# Fitting a minibinder to the helical face of a winged helix protein

The surface covered by this 87-residue minibinder lay mainly on two helices of its target, a winged helix-turn-helix domain-containing protein. Together they presented a patch of hydrophobic side chains bordered by arginine, lysine and asparagine.

Target sequence: MTKHTSRFKNPLCPRAFRLMLALLNAPRSREECDRLAPASNSPHYIGILKKRLNLELPCERVPFITRDGTKSWYGRYHATPADKAKMREYLANVKAANDAQEKAPKGRG

Starting binder sequence: NEEDEEYFSSKSMVKHAIEVLKENGFEVEISRKGDKITQTLTNLKTGKTKTKTYSKKDKKKLVKKIIKEGKGNPIEVIADFIFLLLL

Predicted starting complex, target first:
């Protein structure tokens, strides 16, 4: 089982990877995602996650009241149970893919 | 250089996982003695620690643990992933 073609999906870039880990643990607002990536455009990296891992990552509208009493809301991304299962599968497989890459033959038969 | 790390090494992934844990209020200490890795996970809010030691023979167990939903502690998934990367 060691030297066949891997079916592992393309590795995530660091920013998408950090966001995946963060969403695995808790819902995250757009602002939190910008800080965690880090990026000024974290929704771009959310889009990468959705595409590469086939995730839903729904965005919840969270109501709040500003200091002056105005009603407002912000967006918060959630990982569904199905999303989390896919994220855990990615984590379980990324090490095997990394090991295969690290041991790729460089003149060994 | 952080921008040169777009392709993932295990070291880069460990760094990122530790940073995410810290953002969630958990600090990780890792030591290696021979074939064994010991991880101490500290909850920064409570000061409580949890220590685990695994070796390479535990790899399959860790993969299964990461894949399954079992515990109600999502932080442990990231912590176990760090073990998997280092073993």
């Amino acid at each position: 089982m060691t030297k066949h073609t891997s079916r592992f999906k393309n590795p995530l870039c660091p920013r998408a990877f950090r966001l995946m880990l963060a969403l695995l643990n808790a819902p995250r607002s757009r602002e939190e995602c910008d800080r965690l990536a880090p990026a000024s455009n974290s929704p771009h990296y959310i889009g990468i996650l959705k595409k590469r891992l086939n995730l839903e990552l729904p965005c919840e509208r969270v109501p709040f009241i500003t200091r002056d009493g105005t009603k407002s809301w912000y967006g918060r991304y959630h990982a569904t149970p199905a999303d989390k299962a896919k994220m855990r599968e990615y984590l379980a497989n990324v090490k095997a893919a990394n090991d295969a890459q690290e041991k790729a033959p460089k003149g060994r038969g | 250089n952080e921008e040169d790390e777009e392709y993932f090494s295990s070291k880069s992934m460990v760094k990122h996982a530790i940073e995410v844990l810290k953002e969630n209020g958990f600090e990780v200490e890792i030591s290696r003695k021979g074939d064994k890795i010991t991880q101490t996970l500290t909850n920064l809010k409570t000061g409580k620690t949890k220590t685990k030691t695994y070796s390479k023979k535990d790899k399959k167990k860790l993969v299964k643990k990461i894949i399954k939903e079992g515990k109600g502690n999502p932080i442990e998934v990231i912590a176990d992933f760090i073990f998997l990367l280092l073993l």

At the start, the binder's first helix lay against target Phe17, Arg18 and Leu21. The end of its second helix met target Arg88 and Ala92, and its third ran from target Asn25 toward Lys95.

Each candidate was made from the baseline, the best design up to that point, and compared with it. All structures and outcomes here were predicted by computation, and none was tested in the laboratory.

## The hydrophobic patch and the first helix

The first candidate combined Phe8Tyr and Leu84Pro. Phe8, in the binder's N-terminal loop, had grazed target Pro11 and Asn98, while Leu84 in the third helix had rested on target Lys95. Predicted affinity was much lower. The tyrosine settled against target Pro11 and the proline still met Lys95. Proline lacks the backbone hydrogen bond donor that a helix uses and may have distorted this one, though the two mutations were not separated.

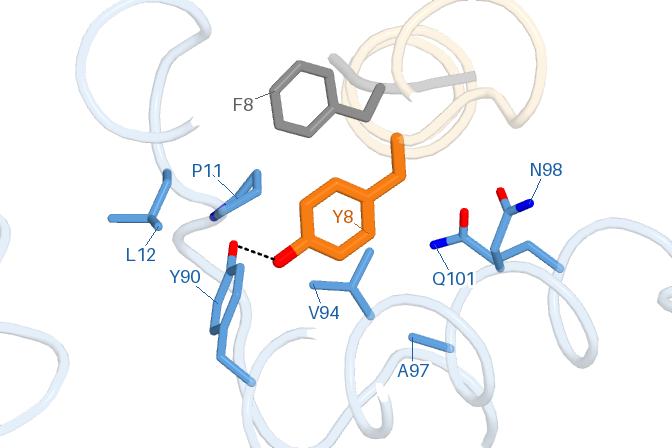
Phe8Tyr near target Pro11, Val94 and Asn98, with the old side chain gray, the new one orange and target residues blue. These views use one predicted model apiece and draw its polar contacts as dashes; the text counts only contacts that most of the models share.

Met13Pro and His16Gln both altered the first helix, where the methionine had touched target Phe17 and Val94 and the histidine had covered target Pro14, Phe17 and Arg18. The pair came out far behind in the prediction. The binder shifted: Pro13 reached only target Phe17, Gln16 hardly met its neighbors, and binder Ser10 lost its hydrogen bond to target Asn98. A new contact between binder Tyr7 and target Pro38 did not compensate. Backbone strain from proline was again a plausible cause.

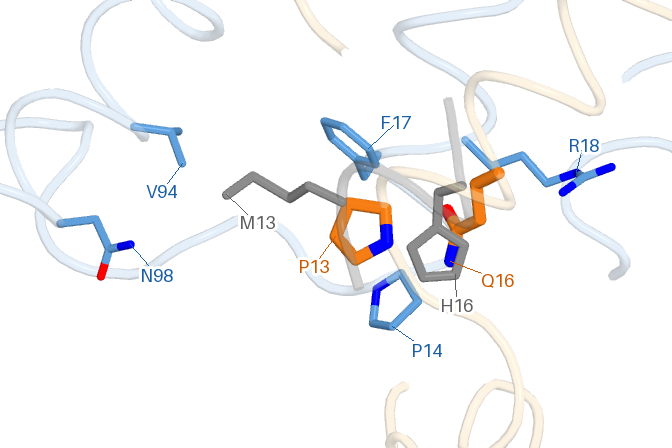
Met13Pro and His16Gln beside target Pro14, Phe17, Arg18 and Val94.

His16Gln was then paired with Glu23Asp, which shortened a first-helix side chain lying against target Leu36. Predicted affinity was about the same. This time the glutamine kept the histidine's contacts, and the aspartate stayed on Leu36 while forming a salt bridge with target Arg18. That pointed toward proline as the earlier problem, although the new bridge could have masked a cost of the glutamine.

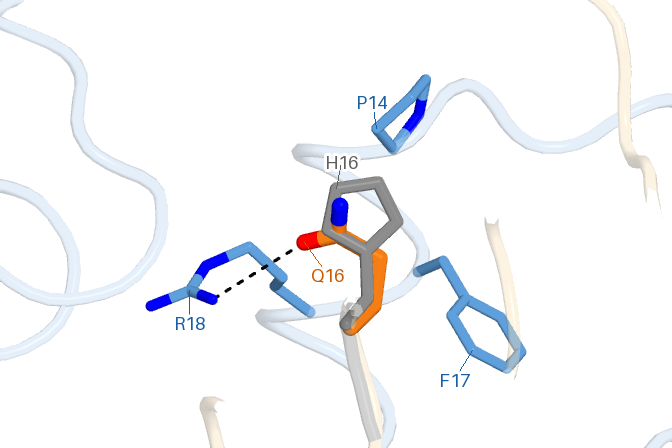
His16Gln facing target Pro14, Phe17 and Arg18.

Next came Glu6Asp, at a loop position with no steady target contact, and Glu19Lys, which reversed a first-helix charge paired with target Arg18. The candidate drew level in the prediction. Asp6 found no partner, and Lys19 put positive charge near the arginine, but binder His16 gained a hydrogen bond to it. Either this offset the loss or the original salt bridge was worth little, as is common for charges exposed to water.

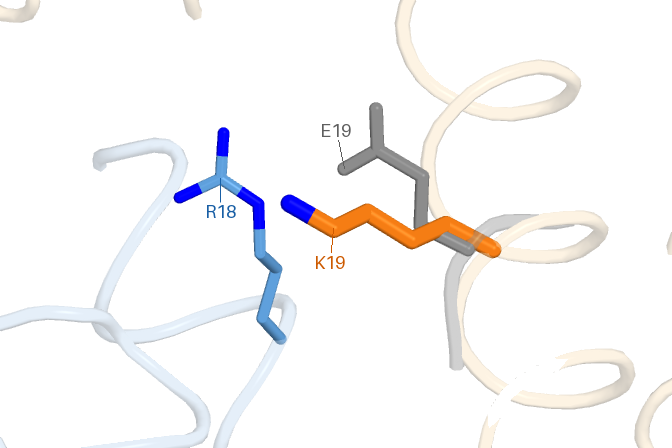
Glu19Lys next to target Arg18.

Ser9Phe, at a loop position that had skimmed target Asn98, accompanied Met13His, which replaced the methionine on target Phe17 and Val94. Together they were predicted to weaken binding. The phenylalanine made only glancing contacts, the histidine lost Val94, and the hydrogen bond from binder Ser10 to target Asn98 disappeared. A bulky polar ring may have suited this hydrophobic spot poorly, but either mutation could have been responsible.

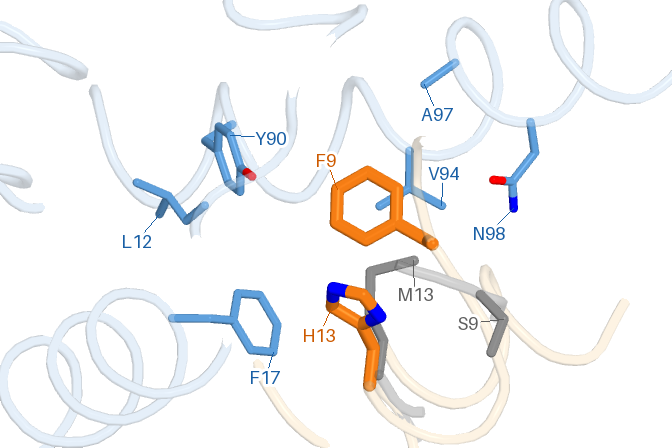
Ser9Phe and Met13His near target Phe17, Val94 and Asn98.

Val20Leu lengthened a first-helix side chain that had sat against target Arg18 and Leu21. Predicted affinity was higher, and this candidate replaced the starting design as the baseline. The leucine lay across target Leu21, Ala22 and Asn25, and its longer reach probably filled the space better. Polar contacts rearranged around it: binder His16 and Asn24 gained hydrogen bonds to target Arg18 and Asn25, respectively, and binder Glu23 formed a salt bridge with target Arg28, while binder Glu19 lost its bridge to Arg18.

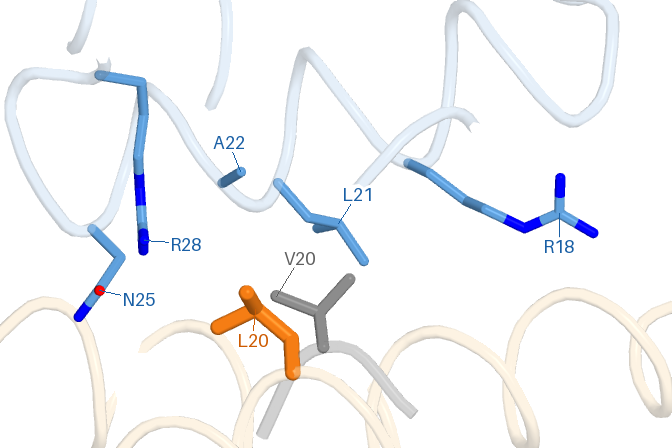
Val20Leu among target Arg18, Leu21, Ala22 and Asn25.

## Around target Asn25 and Arg88

With Leu20 carried forward, Ile75Thr and Val77Met changed the third helix. The isoleucine had brushed target Asn25 and the valine had leaned on target Arg88. This candidate came out behind in the prediction. The threonine hydrogen-bonded to Asn25 and the methionine reached target Leu24 and Leu91, but neither it nor binder Ile66 now packed against Arg88, and the bridge to target Arg28 was gone. The new contacts apparently counted for less than those they displaced.

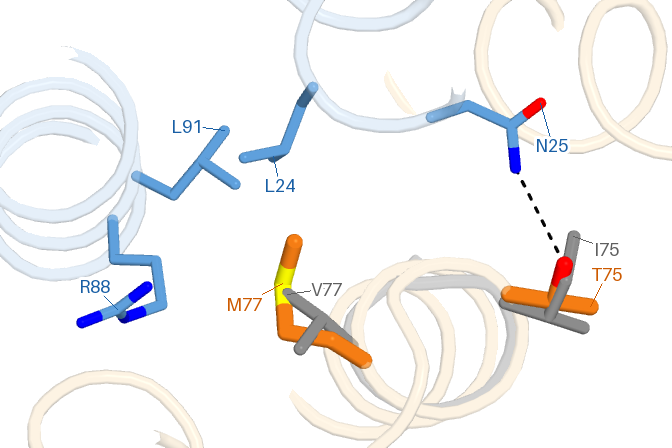
Ile75Thr and Val77Met with target Leu24, Asn25, Arg88 and Leu91.

Gly70Lys added a long, charged side chain to the loop before the third helix, where glycine had only just reached target Arg88. Predicted binding was essentially unchanged. The lysine made no lasting target contact and presumably pointed into solvent.

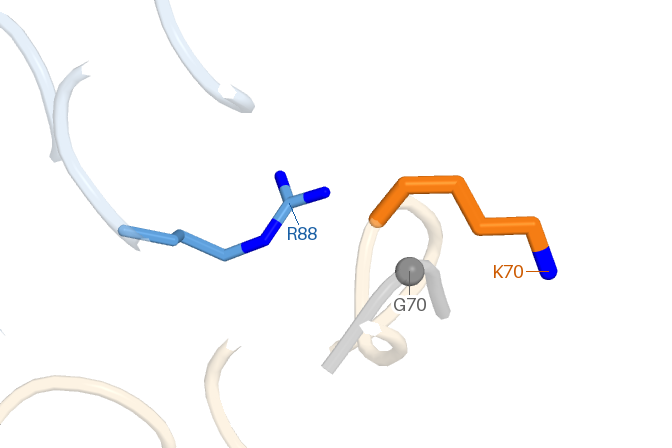
Gly70Lys near target Arg88.

Pro74Lys replaced the proline that opened the third helix and rested on target Asn25. Predicted affinity was lower. The lysine rested on the same residue, so the contacts did not explain the drop. Proline often fits well in a helix's first turn, and its rigidity may have helped position this one.

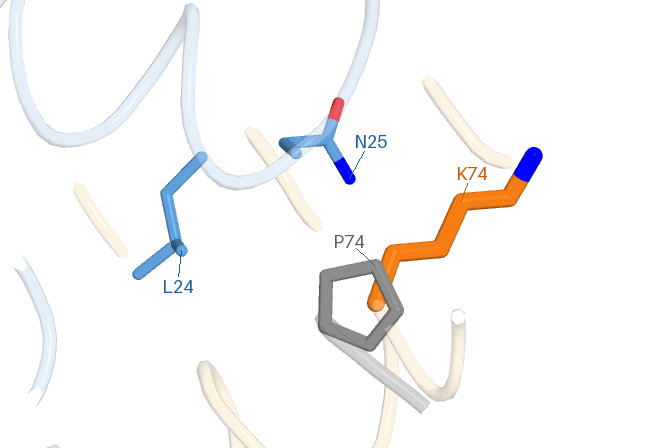
Pro74Lys beside target Leu24 and Asn25.

## From target Leu21 to Lys95

Ala17Glu changed a small first-helix residue in light contact with target Leu21. It was predicted to weaken binding greatly. No reliable bound arrangement emerged, so new contacts could not be assigned. The likely difficulty was fitting a larger, charged group against a hydrophobic surface, where it would have to shed water without gaining a partner.

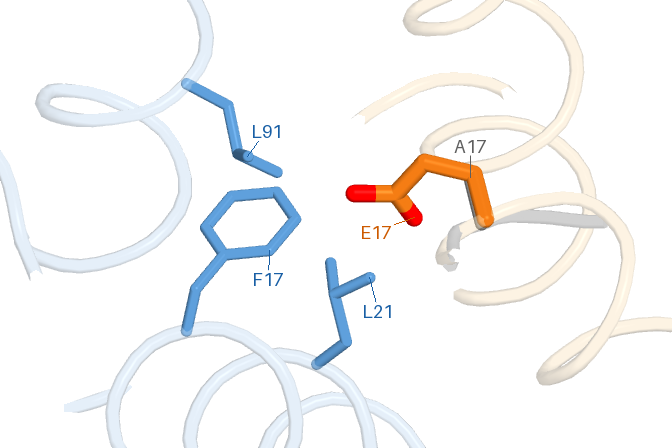
Ala17Glu, overlaid on the baseline's pose, with target Phe17, Leu21 and Leu91.

Leu84Ala trimmed the third-helix leucine, which in this baseline touched target Ala92 and Lys95. The prediction put it far behind. Alanine kept contact with Lys95 and added a backbone hydrogen bond to it, but no longer reached Ala92. Farther away, binder His16 and Glu23 lost their polar links to target arginines. Since alanine suits helices, lost hydrophobic bulk was the likelier cause, and it may also have contributed when proline stood here.

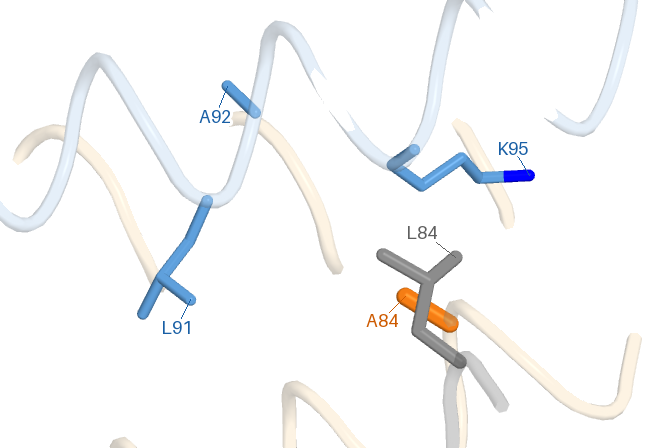
Leu84Ala facing target Leu91, Ala92 and Lys95.

## The N-terminal loop and the target's C-terminal helix

Tyr7Phe removed the hydroxyl from a loop residue lying on target Cys13 and Pro14. Predicted affinity hardly moved. The ring now lay on target Pro11, seemingly trading one nonpolar contact for another of similar worth.

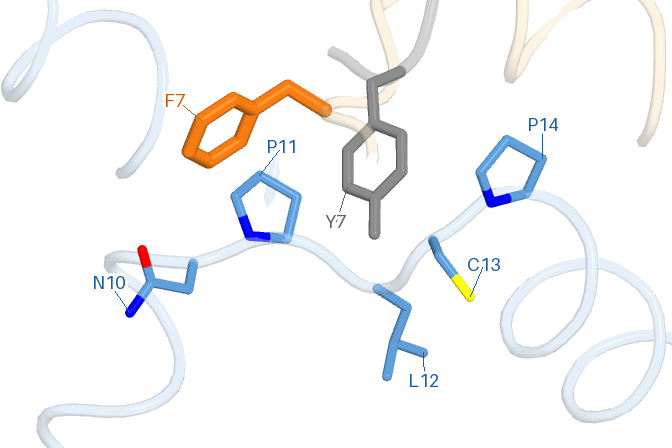
Tyr7Phe along target Pro11, Cys13 and Pro14.

Lys59Arg exchanged one positive residue for another in the second helix, close to target Lys95. Candidate and baseline were about even in the prediction. Arginine left the same charge near that lysine, so any repulsion probably persisted.

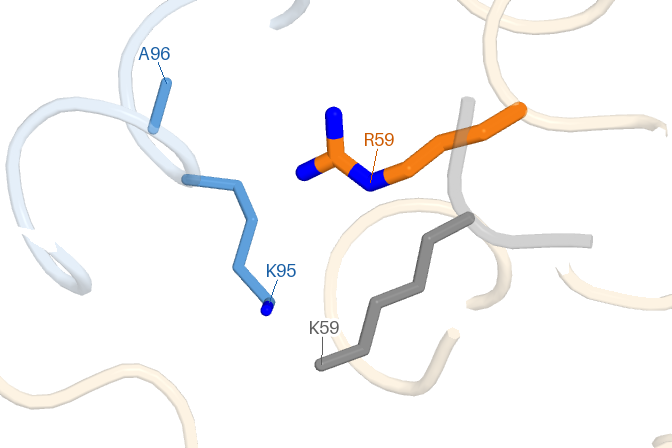
Lys59Arg near target Lys95 and Ala96.

Met13Gly removed the side chain that had covered target Phe17 and Val94, while Phe83Met altered a third-helix position without steady target contact. The pair came out ahead in the prediction, and both joined Leu20 in the baseline. Gly13 scarcely touched Phe17 and Met83 found no target partner, but binder Phe8 now packed against target Val94 and Asn98. Glycine may have left room for that ring in a way that methionine, histidine and proline had not. An effect of Met83 within the binder was also possible, so neither mutation could take sole credit.

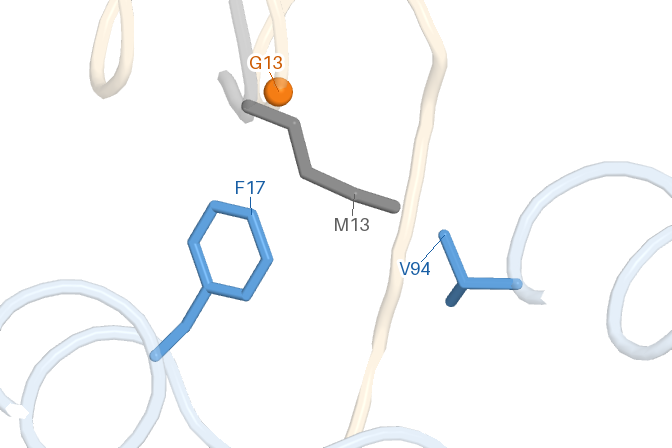
Met13Gly beside target Phe17 and Val94.

Val77Gln and Phe81Val followed in the third helix. The valine had met target Arg88, and the phenylalanine had spanned target Phe17, Leu91 and Val94. Predicted affinity was far lower, and the binder could not be placed with confidence. Shrinking a ring that bridged both target helices plausibly left a cavity, although the polar glutamine may have shared the blame.

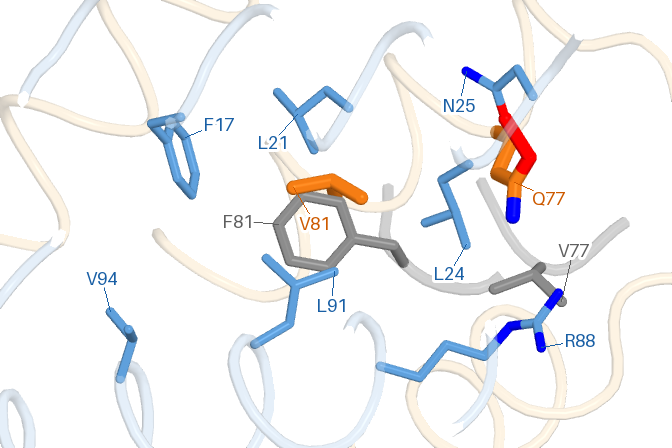
Val77Gln and Phe81Val among target Phe17, Arg88, Leu91 and Val94.

## The charged rim

Glu5Trp put a large aromatic group in the N-terminal loop, where glutamate had skirted target Cys13 and Pro14. The mutation was predicted to weaken binding sharply. Tryptophan settled on target Pro11, while binder Phe8 lost its contact there and binder Glu23 lost its bridge to target Arg28. Gains elsewhere, including a salt bridge from binder Lys59 to target Asp99, did not make up the difference. Competition between the two rings may have unsettled the loop.

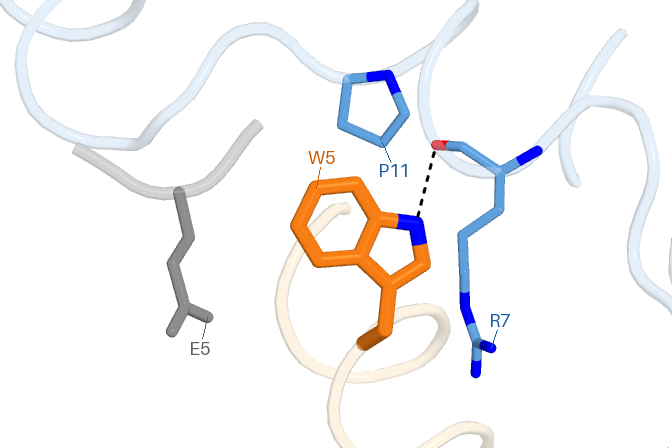
Glu5Trp near target Arg7 and Pro11, with the baseline binder overlaid on the new pose.

Glu23Lys reversed the charge of the first-helix residue that paired with target Arg28 and lay against target Leu36. It fell far behind in the prediction. The lysine lost the salt bridge and only grazed target Arg35 and Leu36. Together with the earlier tolerance of aspartate, this suggested that the position needed negative charge among the target's arginines.

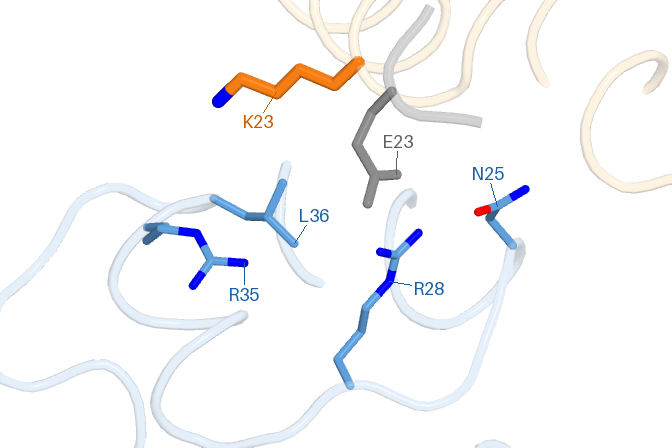
Glu23Lys with target Arg28, Arg35 and Leu36.

Glu2Gln and Gly70Ala changed two loop residues that had been in faint contact with target Pro14 and Arg88, respectively. Predicted affinity was much lower, with no trustworthy complex to interpret. Those faint contacts did not explain so large a drop. Lost negative charge may have mattered, and because lysine had been tolerated at binder position 70, a strict need for glycine seemed unlikely.

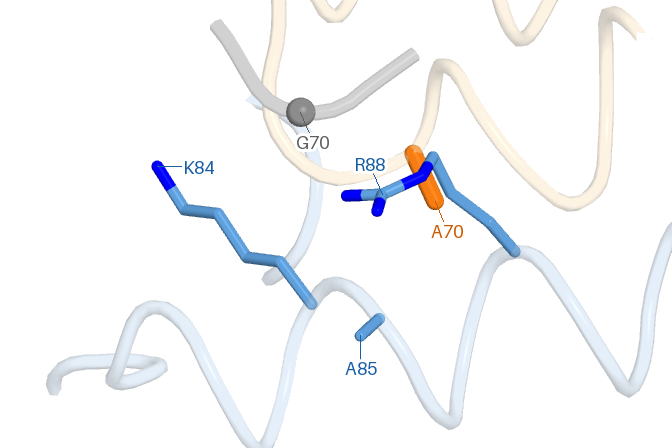
Gly70Ala, overlaid on the baseline's pose, near target Lys84, Ala85 and Arg88.

## The interface as a whole

The best design carried Met13Gly, Val20Leu and Phe83Met. It came out far ahead of the start in the prediction, with a confidently modelled interface.

Final binder sequence: NEEDEEYFSSKSGVKHAIELLKENGFEVEISRKGDKITQTLTNLKTGKTKTKTYSKKDKKKLVKKIIKEGKGNPIEVIADFIMLLLL

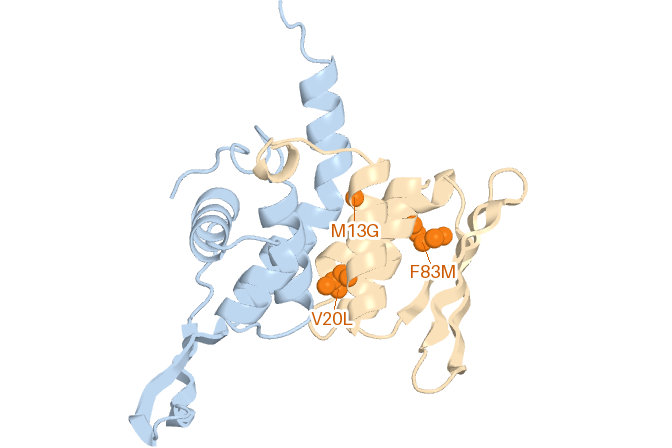
The final complex, with the target pale blue, the binder pale orange and side chains that differ from the start as orange spheres.

The predictions favored a closely fitted hydrophobic center: leucine at binder position 20 over target Leu21 and Ala22, an aromatic ring at 81 across target Phe17, Leu91 and Val94, and leucine at 84 against target Ala92. Small residues also had a place, with alanine at 17 and glycine at 13, the latter tested only alongside Met83 and accompanied by closer packing of binder Phe8. The favored design also kept Pro74 on target Asn25, with Val77 and backbone hydrogen bonds from Ile66 and Ile67 holding target Arg88.

Around that center, the predictions favored an acidic residue at binder position 23, facing target Arg28. In the final model, binder Glu3, Asp4 and Glu6 also paired with target Arg18, Arg15 and Arg52, respectively. The predictions argued against charge at binder position 17, lysine at 23 or 74, tryptophan at 5 and a short side chain at 84. Less directly, through paired mutations, they also discouraged shrinking Phe81 or placing proline inside the contacting helices.